The target is a bacterial zinc-binding protein.

Target sequence: MSKANTTFSIEVEDTEDRCPIGETIGNRNIAERKIPVLSCEGACIRGEIARLAANLVAKGEPFARGCHGELLSVPDSAMAQWVKKAKQVVLIDGCFLRCHGRIIENLVGKEKLVQFDALSVYKKYTDVFDIDDVCEEERKEAARQVADNILTKLKAR

Starting minibinder: SKYEGLWIDHDTGKTFYADLDADTLIQLPNPETGDPEERYTILAVKPFKDDGDDMLQMSVKAEDGQYHMRVLERIKQ

Here is the predicted structure of the unmutated complex.
């Protein structure tokens, strides 16, 4: 980078509370050595398509769906520990801005992160903010295109 | 520059001239559709390849202050 961006930190109040589902899934995925799949969690169409694509990728072996909530707020949870201990993490950003890619890269290390840009695949709806302006069938089709593209690229590794 | 030239947005059918060194994107007028000439400032850009085709993903600012995201394919001669 010709001029390095500065970094910043957000303090999160610690908690002893755990999501019961997150503890079950996190411990199982550690034991089974599943590869976590995370996505953009943006509010617009780009976040929606990325989330749907991540759900599709996570259905197949050796993948499983990761949770952003505990990953970013409860570092000692089984869910967060699974993602941090995994040898590889798949991340589907919504676009080239890599909002979530930049966050996750710092949590798990660049060497572990396999990042994809969903918008580069489906190439549509670039000015759409409201998810409801794209019908459900079109959102699901775009997500299938992204998931198929990603699975093909992962097999070629 | 490597990416200077003509580009198309297949989602909208609009065509553009891009000069990344000048941070400039210009929508070309089209008499058949009534598309006007419009100028945009490129705020950020990432080139990528799609099946060997040159592509750009970018964010731009219009003269009226509106922001847009664009995905463009190079127009081959």
């Amino acid at each position: 980078m010709s001029k390095a961006n500065t970094t910043f930190s957000i303090e999160v109040e610690d908690t002893e509370d755990r999501c019961p589902i997150g503890e079950t899934i996190g411990n199982r995925n550690i034991a089974e050595r599943k590869i976590p799949v995370l996505s953009c969690e943006g509010a617009c169409i780009r976040g929606e398509i990325a989330r749907l694509a991540a759900n599709l990728v996570a259905k197949g072996e050796p993948f499983a769906r990761g949770c952003h909530g505990e990953l970013l707020s409860v570092p000692d949870s089984a869910m967060a520990q699974w993602v941090k201990k995994a040898k590889q993490v798949v991340l589907i950003d919504g676009c080239f801005l890599r909002c979530h890619g930049r966050i996750i890269e710092n949590l798990v290390g660049k060497e572990k992160l396999v990042q994809f840009d969903a918008l580069s695949v489906y190439k549509k709806y670039t000015d759409v903010f409201d998810i409801d302006d794209v019908c459900e069938e079109e959102r699901k089709e775009a997500a299938r295109q992204v998931a198929d593209n990603i699975l093909t690229k992962l097999k070629a590794r | 520059s490597k990416y200077e030239g003509l580009w198309i947005d297949h989602d909208t059918g609009k065509t553009f001239y891009a000069d990344l060194d000048a941070d400039t994107l210009i929508q070309l007028p089209n008499p058949e559709t009534g598309d006007p000439e419009e100028r945009y400032t490129i705020l950020a850009v990432k080139p990528f390849k799609d099946d060997g085709d040159d592509m750009l993903q970018m964010s731009v600012k219009a003269e009226d202050g509106q922001y847009h995201m664009r995905v463009l394919e190079r127009i081959k001669q």

All structures and effects described here are computed predictions, and none has been confirmed by experiment.

The first step, Gln66Lys in the binder, leaves predicted binding about level. Neither side chain makes lasting contact with the target, so the added charge probably has nothing to act on. The starting design remains the parent sequence.

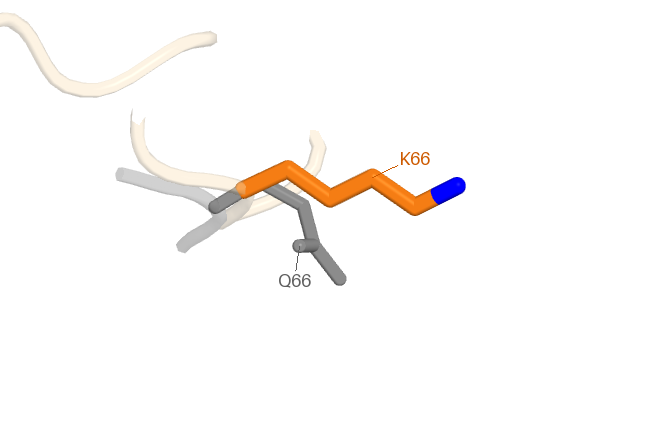
Gln66Lys, with no target residue near enough to draw; close-ups show old side chains in gray, new ones in orange and target residues in blue. The close-ups each come from a single predicted structure, whose polar contacts are dashed; the discussion ignores those that don't recur across predictions.

Gln57Leu with Met58Trp comes out behind in the prediction. On the binder's fifth strand, Gln57 lies against target Phe96 and Leu119 and hydrogen-bonds to Asp117 and the Phe96 backbone. Leucine touches Phe96 and Thr126 but cannot make those bonds. Trp58 loses methionine's faint contact with Phe96, and the binder shifts position. Either replacement could be responsible, and neither is kept.

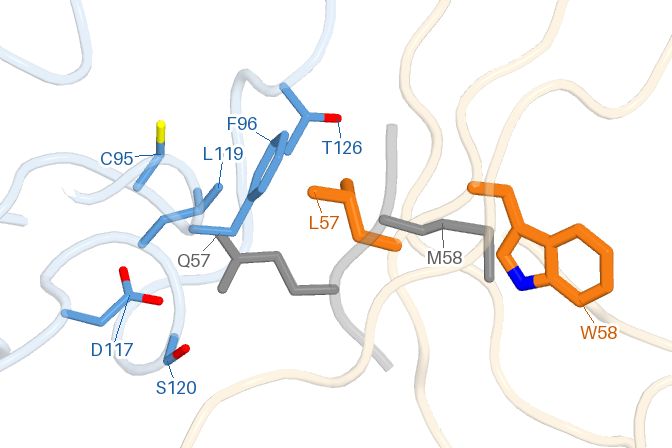
Gln57Leu and Met58Trp, with target Phe96, Asp117, Leu119 and Thr126.

Pairing Gln57Val with Val71Tyr is predicted to diminish binding sharply. Valine cannot supply glutamine's hydrogen bonds, and tyrosine may crowd the spot where Val71 meets target Leu119 and Lys123. These are guesses, since this rejected variant has no reliable placement on the target.

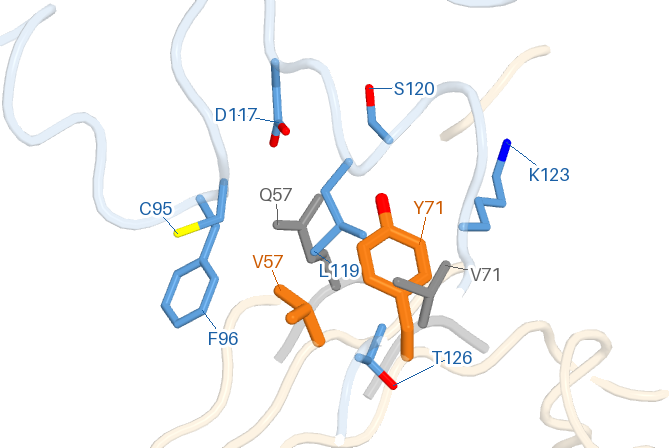
Gln57Val and Val71Tyr, with target Phe96, Leu119 and Lys123.

Next, Gln57Asn with Met69Tyr falls behind in the prediction. The shorter asparagine hydrogen-bonds to target Asp117 and Ser120 but misses the Phe96 backbone. Tyr69 keeps methionine's contacts with Phe96 and Thr126 and adds Arg46 and Cys95, yet its backbone no longer bonds to Thr126 and Asp127. The lost bonds may outweigh the additions, and the pair is dropped.

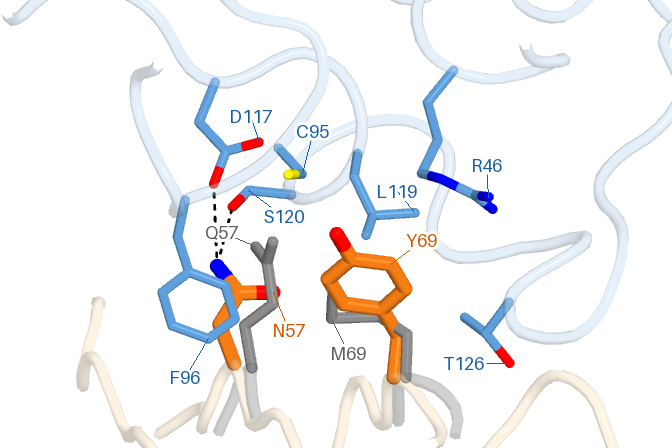
Gln57Asn and Met69Tyr, with target Arg46, Phe96, Asp117 and Thr126.

Lys46Leu, on the binder's fourth strand, is predicted to diminish binding. Both side chains rest against target Phe96, and binder Gln57 even gains a hydrogen bond to Ser120. The contacts do not explain the decline, but lysine stays.

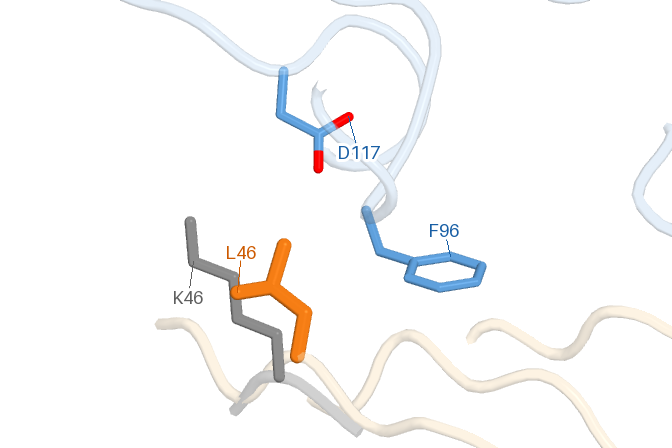
Lys46Leu, with target Phe96 and Asp117.

With Asp11Lys, the design comes out far behind in the prediction. In a binder loop, aspartate touches target Lys124 and hydrogen-bonds to the Tyr125 backbone. Lysine loses that bond and puts a positive charge beside Lys124, both plausible costs. Aspartate is retained.

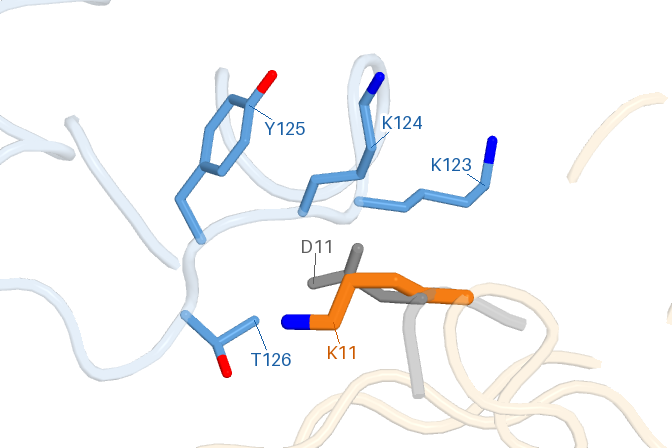
Asp11Lys, with target Lys124 and Tyr125.

Gln57Glu is predicted to boost binding, and it enters the parent sequence. Glutamate has glutamine's reach, preserving the hydrogen bond to the target's Phe96 backbone and the contacts with Phe96 and Leu119. However, it trades the bond to Asp117 for a close approach between negative charges, normally a penalty. The gain is not evident from the contacts.

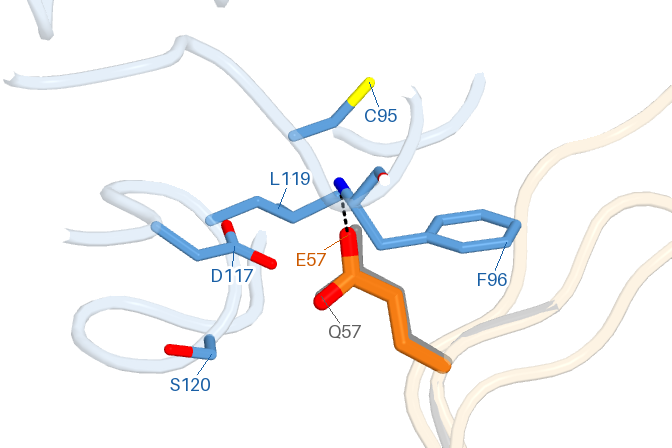
Gln57Glu, with target Phe96, Asp117 and Leu119.

Glu57Gly comes out far behind the new parent sequence in the prediction. Glycine only grazes target Phe96, losing the backbone bond and the Leu119 contact, while binder Ala44 also leaves Phe96. Glutamate stays, apparently contributing more than any relief of charge repulsion can repay.

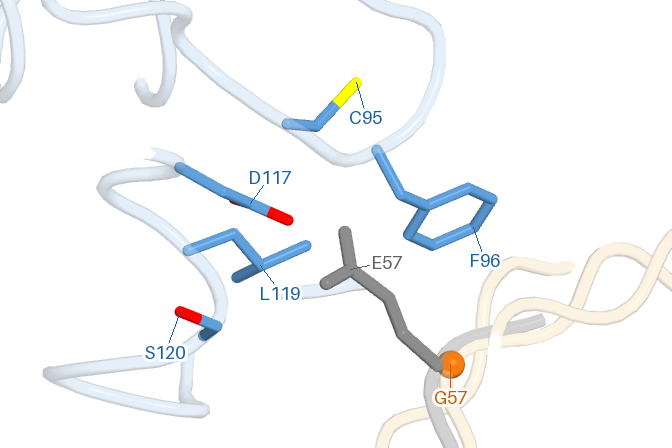
Glu57Gly, with target Phe96, Asp117 and Leu119.

Phe48Tyr with Ser59Val comes out ahead in the prediction, and both join the parent sequence. Tyrosine gives up phenylalanine's contact with target Lys123 but stays against Ser120 and hydrogen-bonds to its backbone, as the added hydroxyl allows. Where serine only brushed Phe96, the nonpolar valine nestles against Phe96 and Leu97. Binder Met69 also reaches Leu119. Either replacement, or both, could account for the gain.

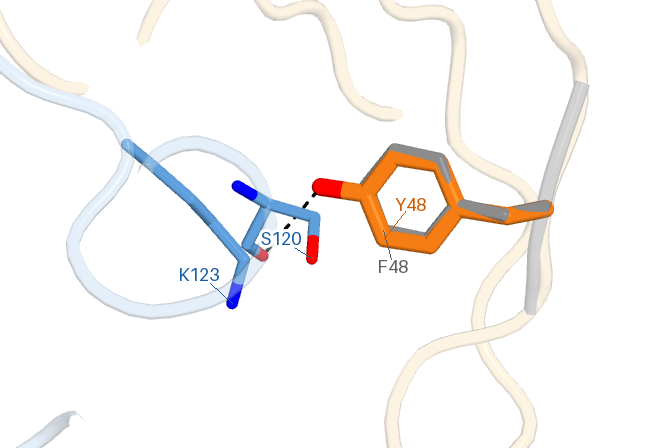
Phe48Tyr, with target Ser120 and Lys123.

Tyr48Thr is predicted to diminish binding greatly. Threonine still touches target Ser120 but makes no bond to its backbone. Binder Asp50 also loses its salt bridge to Lys123, and Glu57 its bond to Phe96, despite new contacts elsewhere. Tyrosine is kept, and its long ring may help hold these neighbors in position.

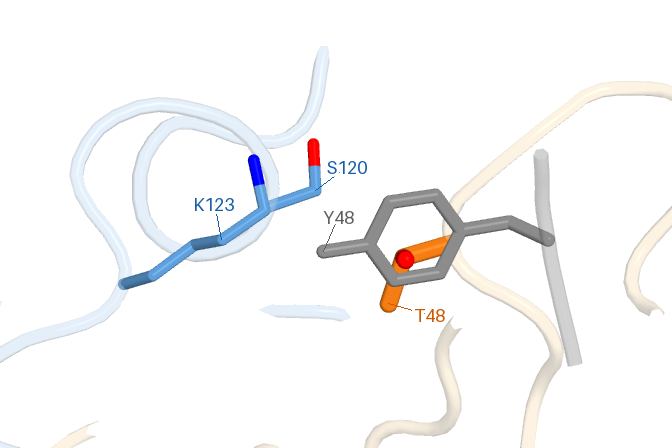
Tyr48Thr, with target Ser120 and Lys123.

The prediction puts Ala44Phe with His68Arg far behind. Phe44 touches target Phe96 as alanine did, while Arg68 loses histidine's hydrogen bond and contact with Asp127, despite its complementary charge. Binder Glu57 also loses its Phe96 bond, and Val59 leaves Leu97. Crowding at 44 or the lost bond at 68 could be responsible, and both replacements are discarded.

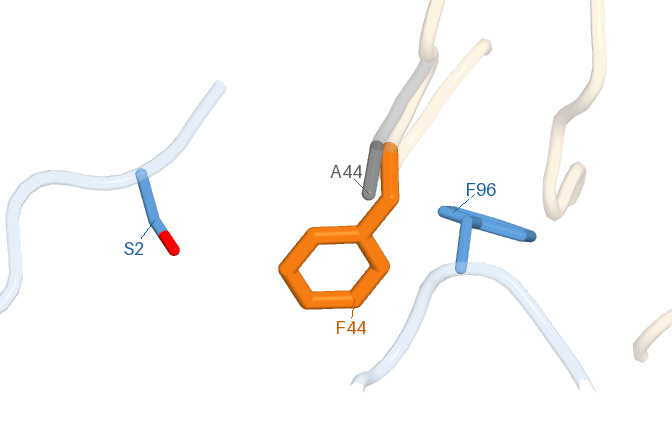
Ala44Phe, with target Ser2 and Phe96.

Tyr48His with Glu57Asn is predicted to diminish binding steeply. Histidine still hydrogen-bonds to target Ser120, though no longer to its backbone, and asparagine keeps only the contact with Phe96. The salt bridge from binder Asp50 to Lys123 disappears too. These shorter side chains may lack the necessary reach, and neither is adopted.

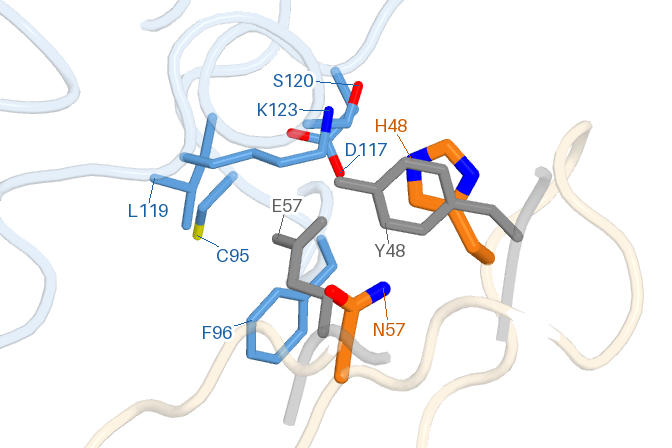
Tyr48His and Glu57Asn, with target Phe96, Ser120 and Lys123.

Glu57Met with His68Arg lands far behind in the prediction. Methionine lies against target Phe96, Asp117 and Ser120 without glutamate's backbone bond, and arginine only skims Asp127, where histidine was bonded. Either loss could matter, and the parent sequence stands.

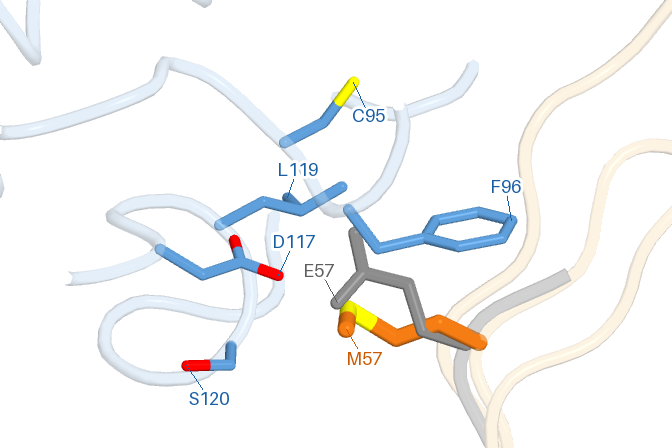
Glu57Met, with target Phe96, Asp117 and Ser120.

Arg70Lys, on the binder's sixth strand, leaves predicted binding essentially unchanged. Arginine's salt bridge to target Asp127 gives way to a glancing contact with Thr126, suggesting that the bridge contributes little. With no clear gain, arginine stays.

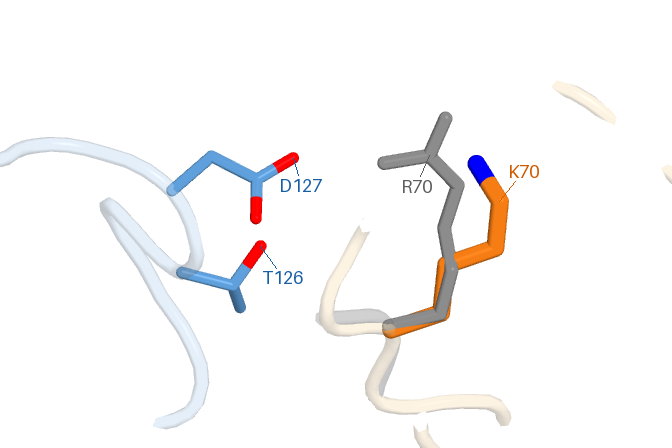
Arg70Lys, with target Thr126 and Asp127.

Together, Glu57Ile and Arg70Asn are predicted to diminish binding markedly. Isoleucine still touches target Phe96 and Leu119 but cannot make glutamate's hydrogen bond. Asparagine loses the Asp127 bridge, and new contacts from binder Met69 do not compensate. Since Lys70 tolerated losing that bridge, position 57 is the likelier cause, though it is not isolated here. Neither replacement is kept.

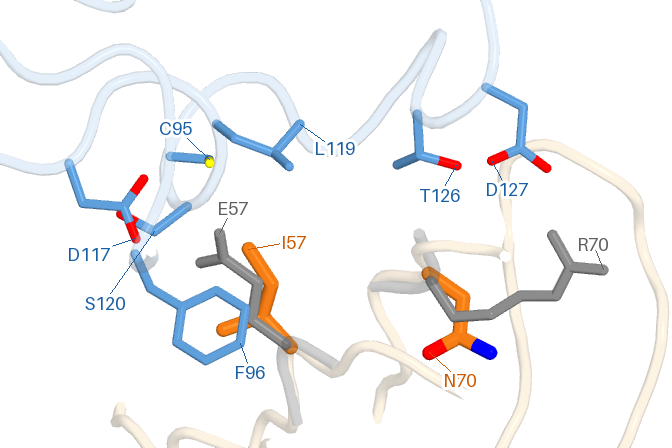
Glu57Ile and Arg70Asn, with target Phe96, Leu119 and Asp127.

Tyr48Ile with Glu57Tyr comes out far behind in the prediction. Ile48 touches target Ser120 without bonding to it. Tyr57 contacts Phe96 and Leu119 and hydrogen-bonds to Asp117 and the Ser120 backbone, but not to the Phe96 backbone. Binder Asp50 trades its salt bridge with Lys123 for one with Lys153. The new bonds seem a poor substitute for the old, and the pair is set aside.

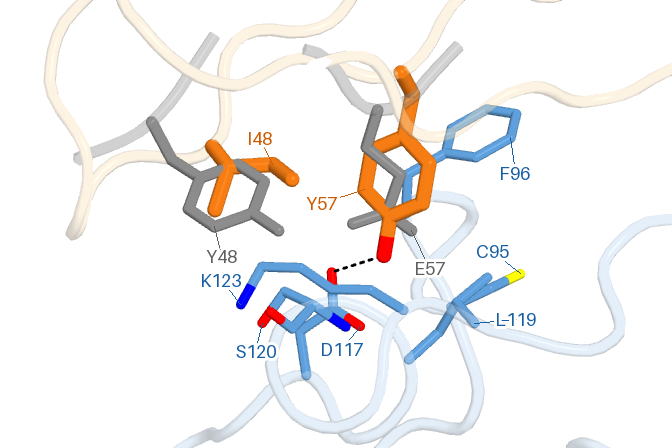
Tyr48Ile and Glu57Tyr, with target Phe96, Asp117, Ser120 and Lys123.

Leu43Met is about neutral in the prediction. Neither side chain at this position on the binder's fourth strand engages the target consistently, which fits the result. Leucine remains.

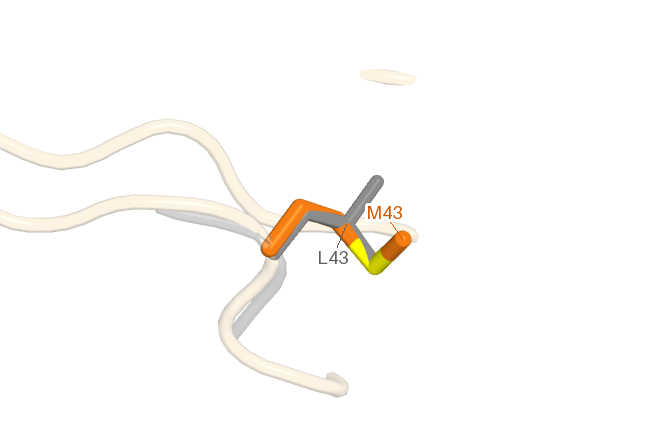
Leu43Met, with no target residue near enough to draw.

The best design carries Phe48Tyr, Gln57Glu and Ser59Val. It comes out far ahead of the start in the prediction, with a confidently modelled interface.

Final sequence: SKYEGLWIDHDTGKTFYADLDADTLIQLPNPETGDPEERYTILAVKPYKDDGDDMLEMVVKAEDGQYHMRVLERIKQ

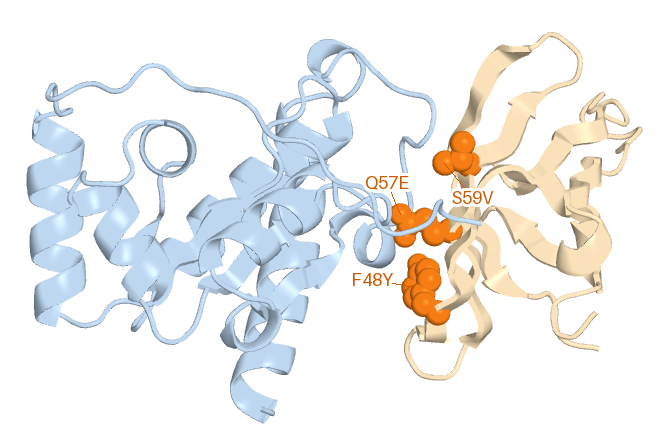
The final complex, with the target in pale blue, the binder in pale orange and side chains that differ from the start as orange spheres.

Against this target, the predictions favor a binder that surrounds Phe96 and hydrogen-bonds to the target's backbone. Binder position 57 does best with glutamate, followed by glutamine, both of which reach the Phe96 backbone while touching Leu119. Tyrosine at 48 bonds to the Ser120 backbone, and it arrives together with a small nonpolar valine at 59 that meets Phe96 and Leu97. Asp11 supplies a bond to the Tyr125 backbone beside the target's positive Lys124.

Around these, the favored design keeps binder Ala44, Lys46 and Met69 against Phe96, Met55 and Val71 against Lys123, Asp50 in a salt bridge with Lys123, and His68 bonded to Asp127, although most of these are not tested alone. Binder positions 43, 66 and 70 tolerate the replacements tried.

The predictions argue against lysine at binder position 11, leucine at 46, threonine at 48 and glycine at 57. With less certainty, because they come in pairs, they also disfavor histidine or isoleucine at 48, asparagine, tyrosine or nonpolar side chains at 57, arginine at 68, and aromatic rings at 44, 58, 69 and 71.